# Fitting a minibinder to the cyclin-dependent kinases regulatory subunit

The starting design is a 90-residue minibinder with two helices and four strands. Its sheet rests against strands and loops of the target, the cyclin-dependent kinases regulatory subunit from Bilateria.

Target sequence: MAQKNIYYSDKYYDDKYEYRHVVLPKEIAKLVPKSRLMSETEWRGIGVQQSHGWVHYMIHEPEPHILLFRRAVTPTELPSQEEQMQAELCSQ

Starting binder: SFYMKILKEIEKRKPVPIIYRSGNSILEGLLSRSIDDEDENGEYEASLLVHYNGKSKTLRATFKKGDYEENKKKLKKLFEEAIEWFKSLQ

Computed backbone of the complex, before any changes:
Amino acid sequence: MAQKNIYYSDKYYDDKYEYRHVVLPKEIAKLVPKSRLMSETEWRGIGVQQSHGWVHYMIHEPEPHILLFRRAVTPTELPSQEEQMQAELCSQ
Amino acid sequence: SFYMKILKEIEKRKPVPIIYRSGNSILEGLLSRSIDDEDENGEYEASLLVHYNGKSKTLRATFKKGDYEENKKKLKKLFEEAIEWFKSLQ
């Protein structure tokens, strides 16, 4: 099945949300609406498998095959020692 | 180094999330490559989509595999442009 080629990122965070992006292979990327967000039923229907609560919150227009998900962080005490690939730019 | 780690991920087509904090404001984005890009002459294009407060901007740069010093300069410039856009919204 084509679903074995779906890439799920590690989670990354801001103060309010945890985030994940999901990279679809070409075979199912054509099923992604280009101008609207998908419901949970819809993105599960194209093969994305993840726990409940994730919201397709923004279209990644440059590469629409990359789905952007977030959900609210109920505690800020999520383990900060987990490695996450997130580039923090210098704020000075 | 910071830039080289990012460049190695993008060469592998792994998107890289970015964050920039200024006071209580947060700029967030994702650096990525096209699923269909072709590495003709070892070159590839990457896009940085950033967003803040309901607004977004897409920035692009072309990188050449193996040209790490020039690619670092291009990536730094790309991030600086994103930050300048963000500051213009303040």
């Amino acid at each position: 099945m084509a679903q074995k080629n779906i890439y799920y990122s590690d989670k990354y965070y801001d103060d309010k949300y945890e985030y994940r992006h999901v990279v679809l292979p070409k075979e199912i990327a054509k099923l992604v609406p280009k101008s609207r967000l998908m419901s949970e039923t819809e993105w599960r229907g194209i093969g994305v498998q993840q726990s409940h609560g994730w919201v397709h919150y923004m279209i990644h227009e440059p590469e629409p095959h990359i789905l952007l998900f977030r959900r609210a962080v109920t505690p800020t005490e999520l383990p900060s020692q987990e490695e996450q690939m997130q580039a923090e730019l210098c704020s000075q | 180094s910071f830039y080289m780690k990012i460049l190695k991920e993008i060469e592998k087509r792994k998107p890289v999330p970015i964050i920039y904090r200024s006071g209580n404001s947060i700029l967030e984005g994702l650096l990525s490559r096209s699923i269909d890009d072709e590495d003709e002459n070892g070159e590839y294009e990457a896009s940085l989509l950033v967003h803040y407060n309901g607004k977004s901007k897409t920035l692009r740069a072309t990188f050449k595999k193996g040209d790490y010093e020039e690619n670092k300069k291009k990536l730094k410039k790309l991030f600086e442009e994103a930050i300048e856009w963000f500051k213009s919204l303040q």

Binder Pro17 and Ile19 form backbone hydrogen bonds with the target strand running from Ala87 to Leu89, and binder Phe2, Tyr20, Phe79 and Ile83 surround that leucine. Across the sheet, binder Leu30, Ser32, Ser47 and Leu49 meet the target loop from His60 to Glu63.

All structures here are predicted, and every verdict on binding is computed from them rather than measured. Each candidate carries substitutions in the binder and is compared with the current lead, initially the starting design.

## Candidate 1

Problem: What does Pro17Tyr/Tyr20Lys/Ser32Ala do?

Solution: The modelled interface deteriorates sharply. Alanine cannot keep the serine's hydrogen bonds to target His60 and Glu63, and lysine replaces a ring resting on target Leu89. The candidate has no reliable pose, so these are only possible causes.

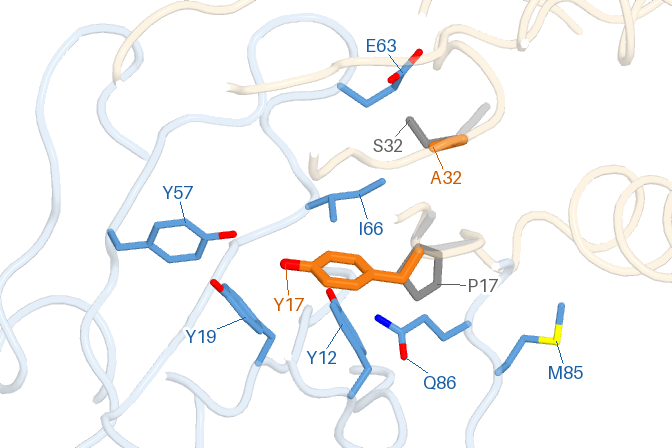
Pro17Tyr and Ser32Ala overlaid on the lead's pose, with old side chains gray, new ones orange, and target residues including Tyr12, Glu63 and Met85 blue. The close-ups each come from a single predicted structure, whose polar contacts are dashed; the text goes by what most predictions agree on, which may be fewer bonds.

## Candidate 2

Problem: How does Pro17Phe/Ile26His/Phe79Lys/Ile83Gly fare?

Solution: It is predicted to be very harmful. Binder Phe79 and Ile83 normally cover target Leu89, and a charge and a glycine probably undo that hydrophobic shelter, though the new contacts are uncertain.

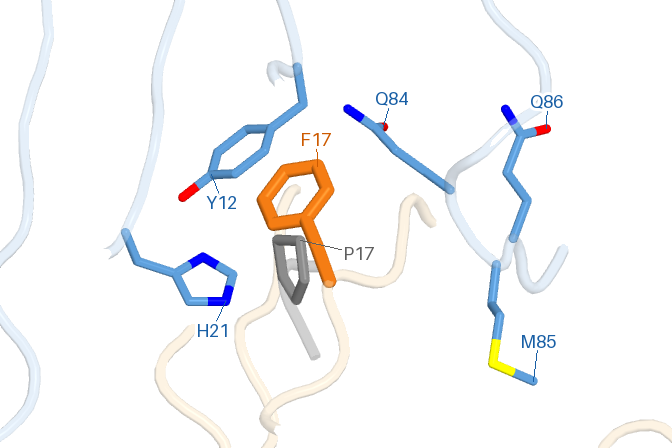
Pro17Phe beside target Tyr12, His21 and Met85.

## Candidate 3

Problem: What follows from Tyr20Phe/Leu30Pro/Ser47Asp?

Solution: The modelled interface deteriorates greatly, leaving no trustworthy placement. Binder Leu30 lies against target His21 and His60 in the lead. Proline lacks a backbone hydrogen-bond donor and may disrupt that strand.

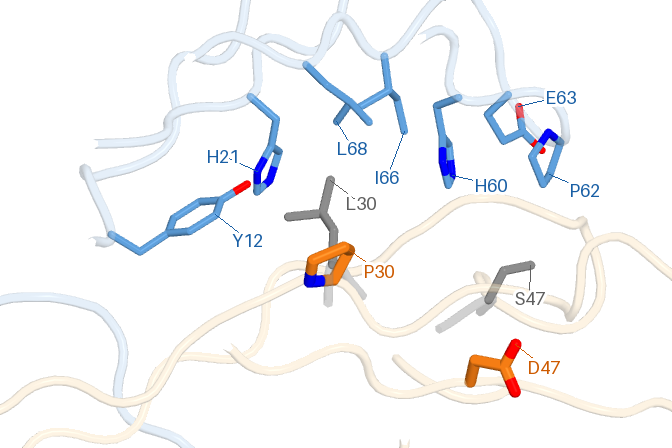
Leu30Pro and Ser47Asp with target His21, His60 and Pro62.

## Candidate 4

Problem: Does Phe2Leu/Ile19Val/Arg33Asp/Phe79Leu make a difference?

Solution: The set is predicted to be harmful. Both phenylalanines touch target Leu89, and the isoleucine touches target Gln86. Smaller side chains may leave gaps, but the pose is too doubtful to show them.

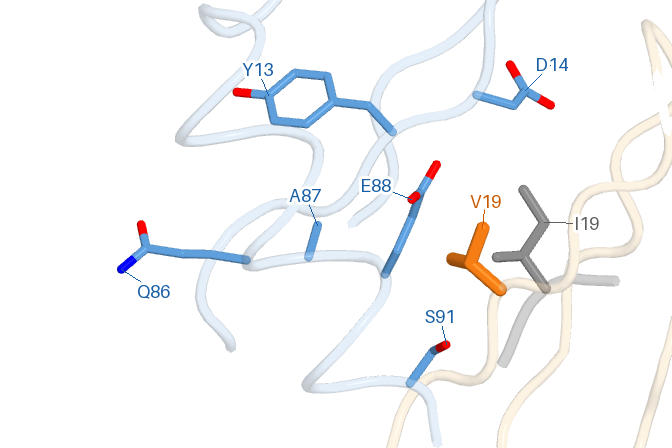
Ile19Val near target Gln86, Ala87 and Glu88.

## Candidate 5

Problem: What is the effect of Ile18Phe/Leu30Thr/Ser32Asn/Ser47Asn?

Solution: The modelled interface deteriorates severely, and the binder's position becomes uncertain. Threonine offers target His21 and His60 less nonpolar surface than leucine, while the asparagines may fit poorly beside target Pro62 and Glu63.

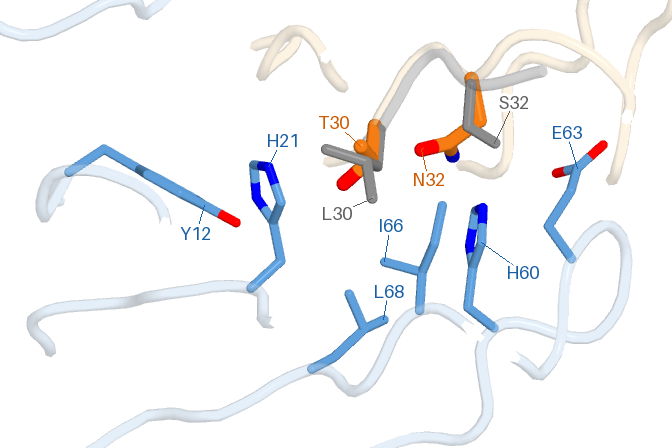
Leu30Thr and Ser32Asn overlaid on the lead's pose, near target His21, His60 and Glu63.

## Candidate 6

Problem: How does Ile19Leu/Ile26Leu/Glu28Pro/His51Val compare with the current lead?

Solution: It is predicted to be harmful. Proline cannot reproduce binder Glu28's hydrogen bond to target Tyr19, and valine may not reach target Met58 as histidine does. No dependable pose confirms either idea.

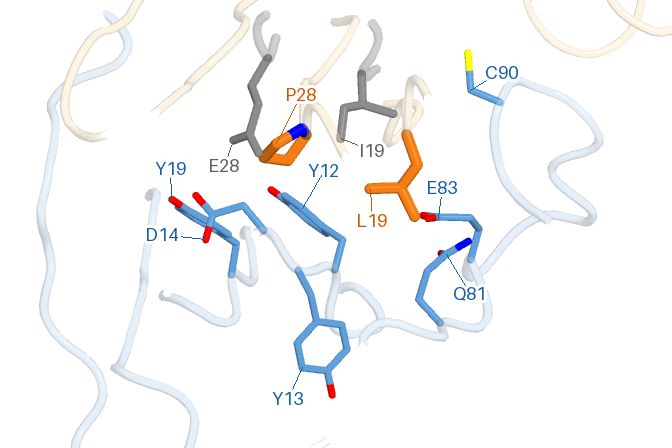
Ile19Leu and Glu28Pro with target Tyr13, Asp14 and Tyr19.

## Candidate 7

Problem: What happens with Ile19Arg/Arg21Thr/Leu30Val/Ser32Arg?

Solution: The modelled interface deteriorates steeply, with no settled arrangement. Threonine cannot replace binder Arg21's salt bridges to target Asp15 and Glu88, and arginine may be too bulky for the serine's place beside target His60.

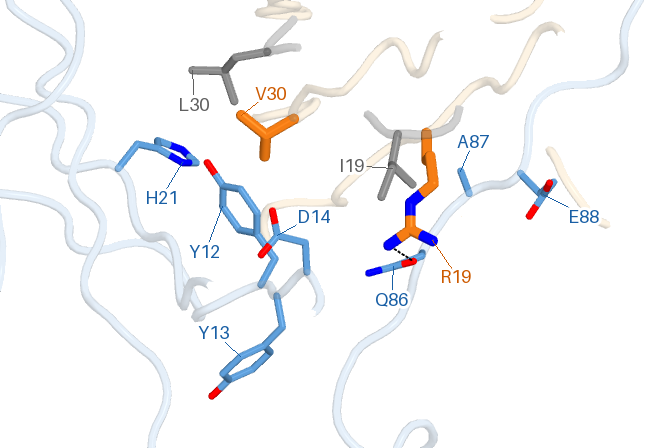
Ile19Arg and Leu30Val near target Tyr12, His21 and Gln86.

## Candidate 8

Problem: Where does Phe2Leu/Arg21Glu/Leu30Lys take the design?

Solution: The combination is predicted to be strongly harmful. Glutamate would face acidic target Asp15 and Glu88, and lysine would bring charge where leucine meets target His21 and His60. Both are inferences, since the pose is unreliable.

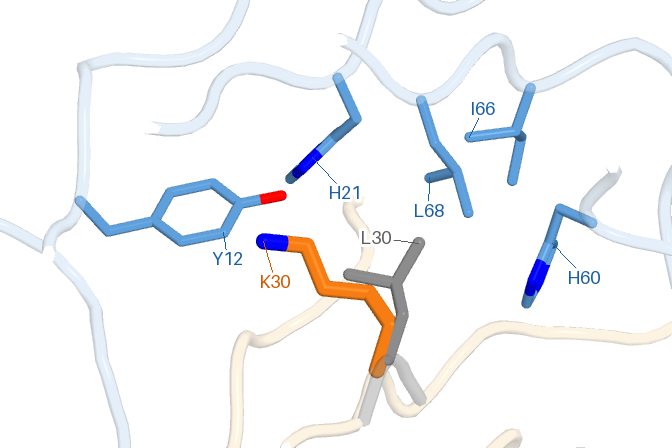
Leu30Lys overlaid on the lead's pose, by target His21, His60 and Ile66.

## Candidate 9

Problem: What comes of Leu30Tyr/Ser34Tyr/Leu49Asn/Phe79Ile?

Solution: The modelled interface deteriorates heavily, and its contacts cannot be trusted. Polar asparagine probably covers target His60 and Pro62 less well than binder Leu49, while tyrosine at position 30 could crowd the same patch.

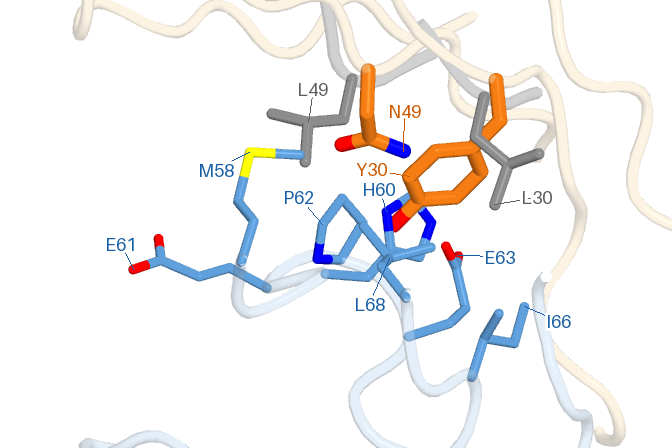
Leu30Tyr and Leu49Asn overlaid on the lead's pose, near target His60, Pro62 and Leu68.

## Candidate 10

Problem: How does the interface respond to Pro15Ala/Ile19Leu/Arg21Lys/Ile35Pro?

Solution: The substitutions are predicted to be harmful. Binder Pro15 nestles among target His21, Val23 and Ile66, a space alanine may underfill. Lysine preserves the charge at position 21, but the uncertain pose leaves its pairing unknown.

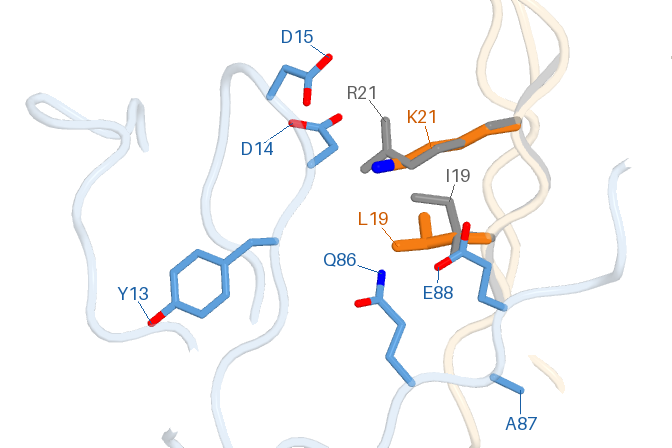
Ile19Leu and Arg21Lys overlaid on the lead's pose, beside target Asp15, Gln86 and Glu88.

## Candidate 11

Problem: What does Lys14Phe/Ser47Met change?

Solution: The modelled interface deteriorates sharply. In the lead, the lysine touches target Tyr7 and the serine touches target Pro62. Methionine may be too long there, although no credible pose is available to check.

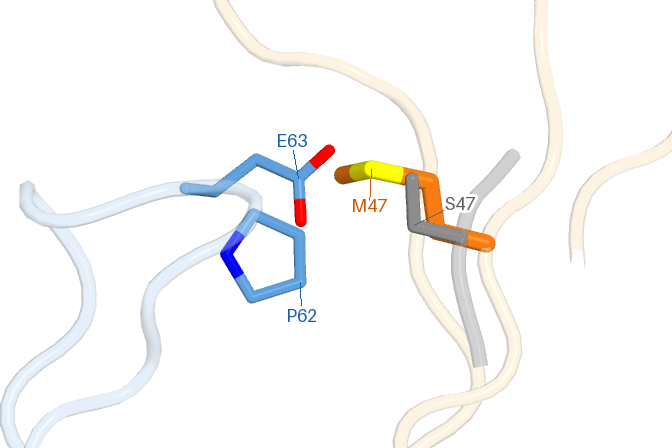
Ser47Met overlaid on the lead's pose, next to target Pro62 and Glu63.

## Candidate 12

Problem: How does Phe2Tyr/Asp36Glu fare?

Solution: The modelled interface improves, making this the current lead. Binder Tyr2 stays against target Ala87 and adds a hydrogen bond to the backbone of target Glu88, though it leaves target Leu89. Binder Glu36 has no steady partner, and neighbouring Asp37 takes over the salt bridge to target Lys26.

Binder Pro15 also gains a backbone hydrogen bond to target His21, while binder Leu30 loses touch with that histidine. The tyrosine hydroxyl plausibly contributes, but neither substitution is tested alone.

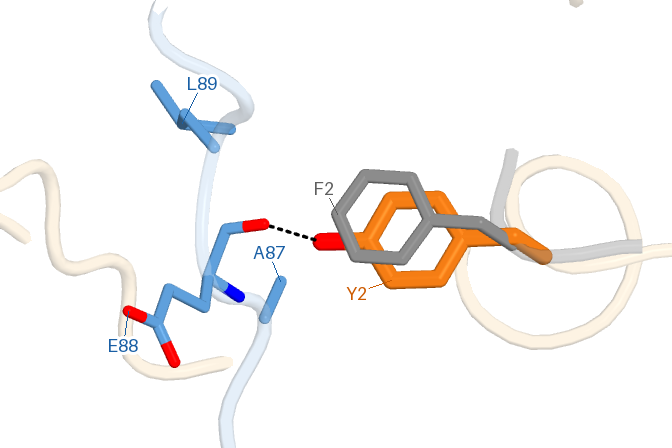
Phe2Tyr with target Ala87, Glu88 and Leu89.

## Candidate 13

Problem: What follows from Arg13Tyr/Glu28Lys/Ile35Glu/Thr58Ile?

Solution: The set is predicted to be helpful and is carried forward. Binder Lys28 turns a likely repulsion from target Asp14 into a salt bridge and leans on target Tyr19. Binder Glu35 hydrogen-bonds to target His65, despite sitting near acidic target Glu63.

Binder Ile58 keeps the contact with target Pro62, while binder Tyr13 finds no consistent partner. Better polar pairing may explain the shared gain.

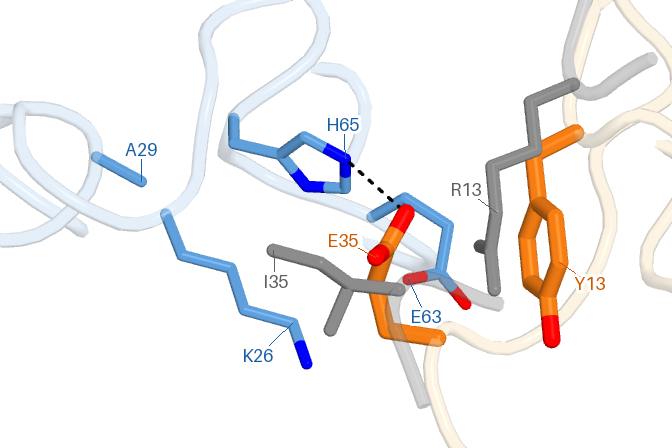
Ile35Glu and Arg13Tyr with target Lys26, Glu63 and His65.

## Candidate 14

Problem: Does Tyr20Phe/Ile26Val make a difference?

Solution: The pair is predicted to be harmful. Phenylalanine still meets target Leu89, and valine firms up a marginal contact with target Asp14, so local packing does not explain the result.

Elsewhere, binder Arg21 loses its salt bridge to target Asp15, and hydrogen bonds to target His21 and His65 disappear. New polar links to target Lys26 and Glu63 apparently fail to compensate.

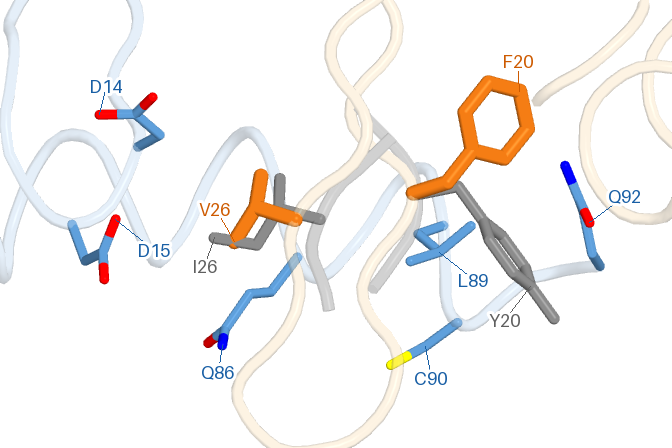
Tyr20Phe and Ile26Val near target Asp14, Asp15 and Leu89.

## Candidate 15

Problem: What is the effect of Ser47Ala/His51Glu/Ser56Thr?

Solution: The modelled interface improves, and this candidate becomes the current lead. Binder Ala47 and Glu51 keep their predecessors' contacts with target Pro62 and Met58, respectively, and binder Thr56 just grazes that methionine. Small, nonpolar alanine may suit the proline ring, but such similar contacts leave the gain largely unexplained.

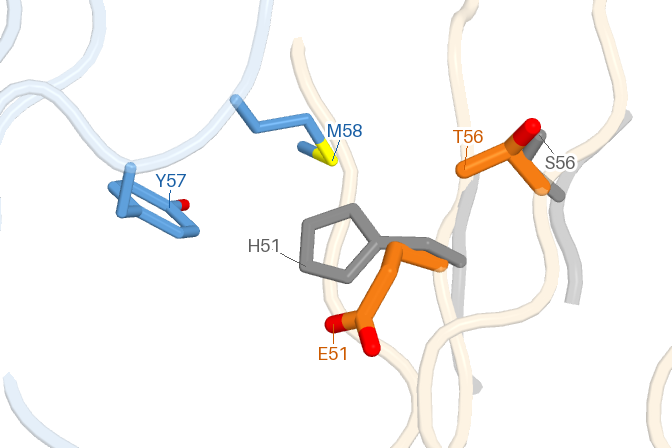
His51Glu and Ser56Thr beside target Tyr57 and Met58.

## Candidate 16

Problem: What happens with Ile19Gln/Lys28Pro/Leu49Trp/Arg60Lys?

Solution: The modelled interface deteriorates greatly. Binder Gln19 trades target Gln86 for a hydrogen bond to the backbone of target Tyr13. Tryptophan reaches target Met58 and Leu68 but abandons target Pro62, and proline gives up target Tyr19. The new contacts may not offset these losses and the strain of a proline within a strand.

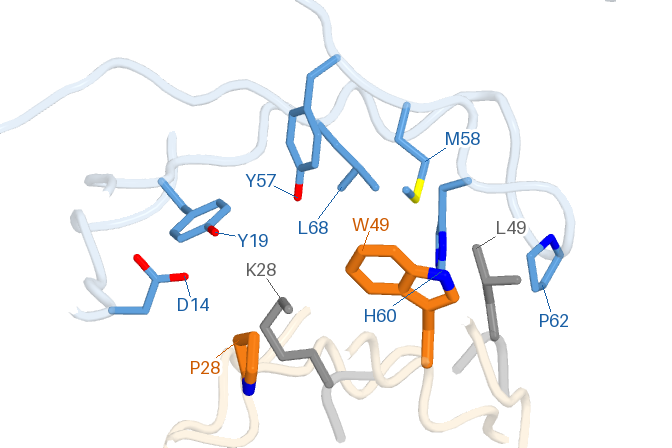
Leu49Trp and Lys28Pro with target Tyr19, Met58, His60 and Pro62.

## Candidate 17

Problem: How does Tyr2Met/Tyr20Leu/Glu51Leu compare with the current lead?

Solution: It is predicted to be very harmful. Methionine loses the hydrogen bond to target Glu88, binder Leu20 shifts from target Leu89 to Ala87, and the salt bridge to target Asp15 breaks. Binder Leu51 still touches target Met58, so the missing tyrosines are the likelier cause.

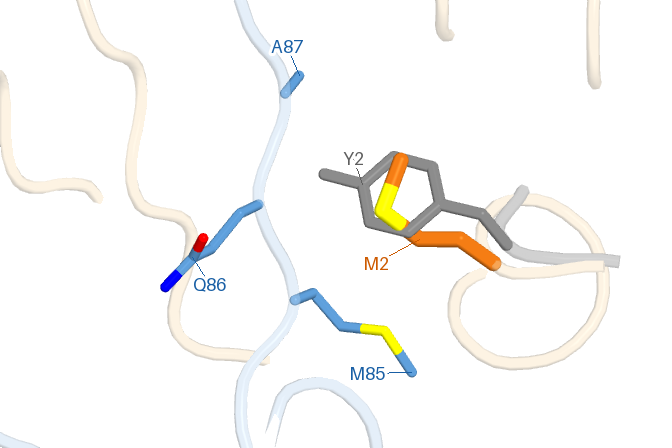
Tyr2Met near target Met85, Gln86 and Ala87, with the old binder overlaid on the new pose.

## Candidate 18

Problem: What does Glu35Lys/Leu49Asp/Arg60Pro do?

Solution: The modelled interface deteriorates severely, and the binder cannot be placed reliably. Aspartate would put a charge where leucine covers target His60 and Pro62. Lysine may forfeit the hydrogen bond to target His65, and proline could distort the binder's fourth strand.

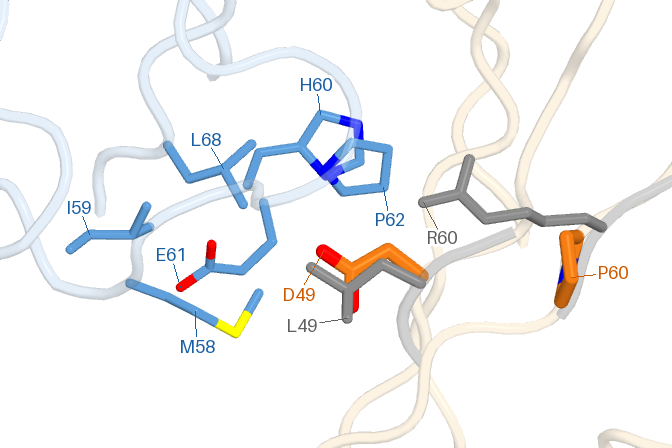
Leu49Asp and Arg60Pro beside target His60, Glu61 and Pro62.

## The resulting design

Candidate 15 is the best overall, combining its substitutions with those of candidates 12 and 13. Its modelled interface is far better than the starting one and is predicted with confidence.

Final binder: SYYMKILKEIEKYKPVPIIYRSGNSILKGLLSRSEEDEDENGEYEAALLVEYNGKTKILRATFKKGDYEENKKKLKKLFEEAIEWFKSLQ

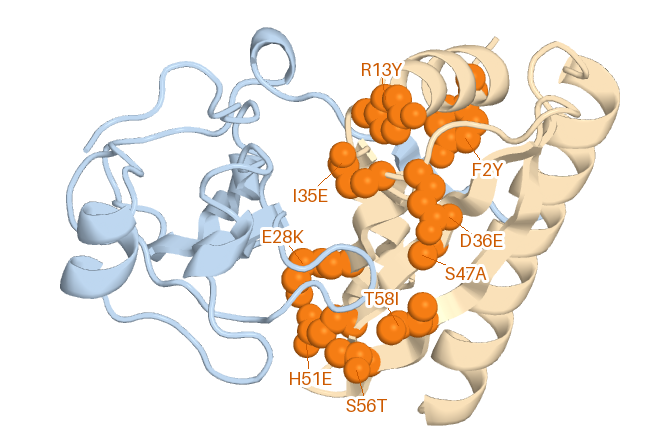
The final complex, with the target pale blue, the binder pale orange and side chains that differ from the start as orange spheres.

## What this target wants

Along the target strand from Ala87 to Leu89, the predictions favor aromatic and hydrophobic cover from binder Ile18, Tyr20, Phe79 and Ile83, with binder Tyr2 adding a hydrogen bond. Nearby, they favor keeping binder Pro15 and Pro17 against target His21, and binder Ile19 against target Gln86.

Around target His60 and Pro62, they favor leucines at binder positions 30 and 49, serine at 32, a small residue at 47 and isoleucine at 58. Every candidate replacing binder Leu30, Ser32 or Leu49 fares far worse in the models, although always alongside other substitutions.

Among charged residues, the preferred pattern places binder Arg21 and Lys28 near target Asp15 and Asp14, though only the arginine's salt bridge appears in the final model. Binder Glu35 supplies a hydrogen bond to target His65.

The predictions argue against new prolines in strands, polar or bulky replacements for the two leucines, and stripping hydrophobic cover from target Leu89. Because the substitutions come in groups, these patterns are better supported than any single residue's contribution.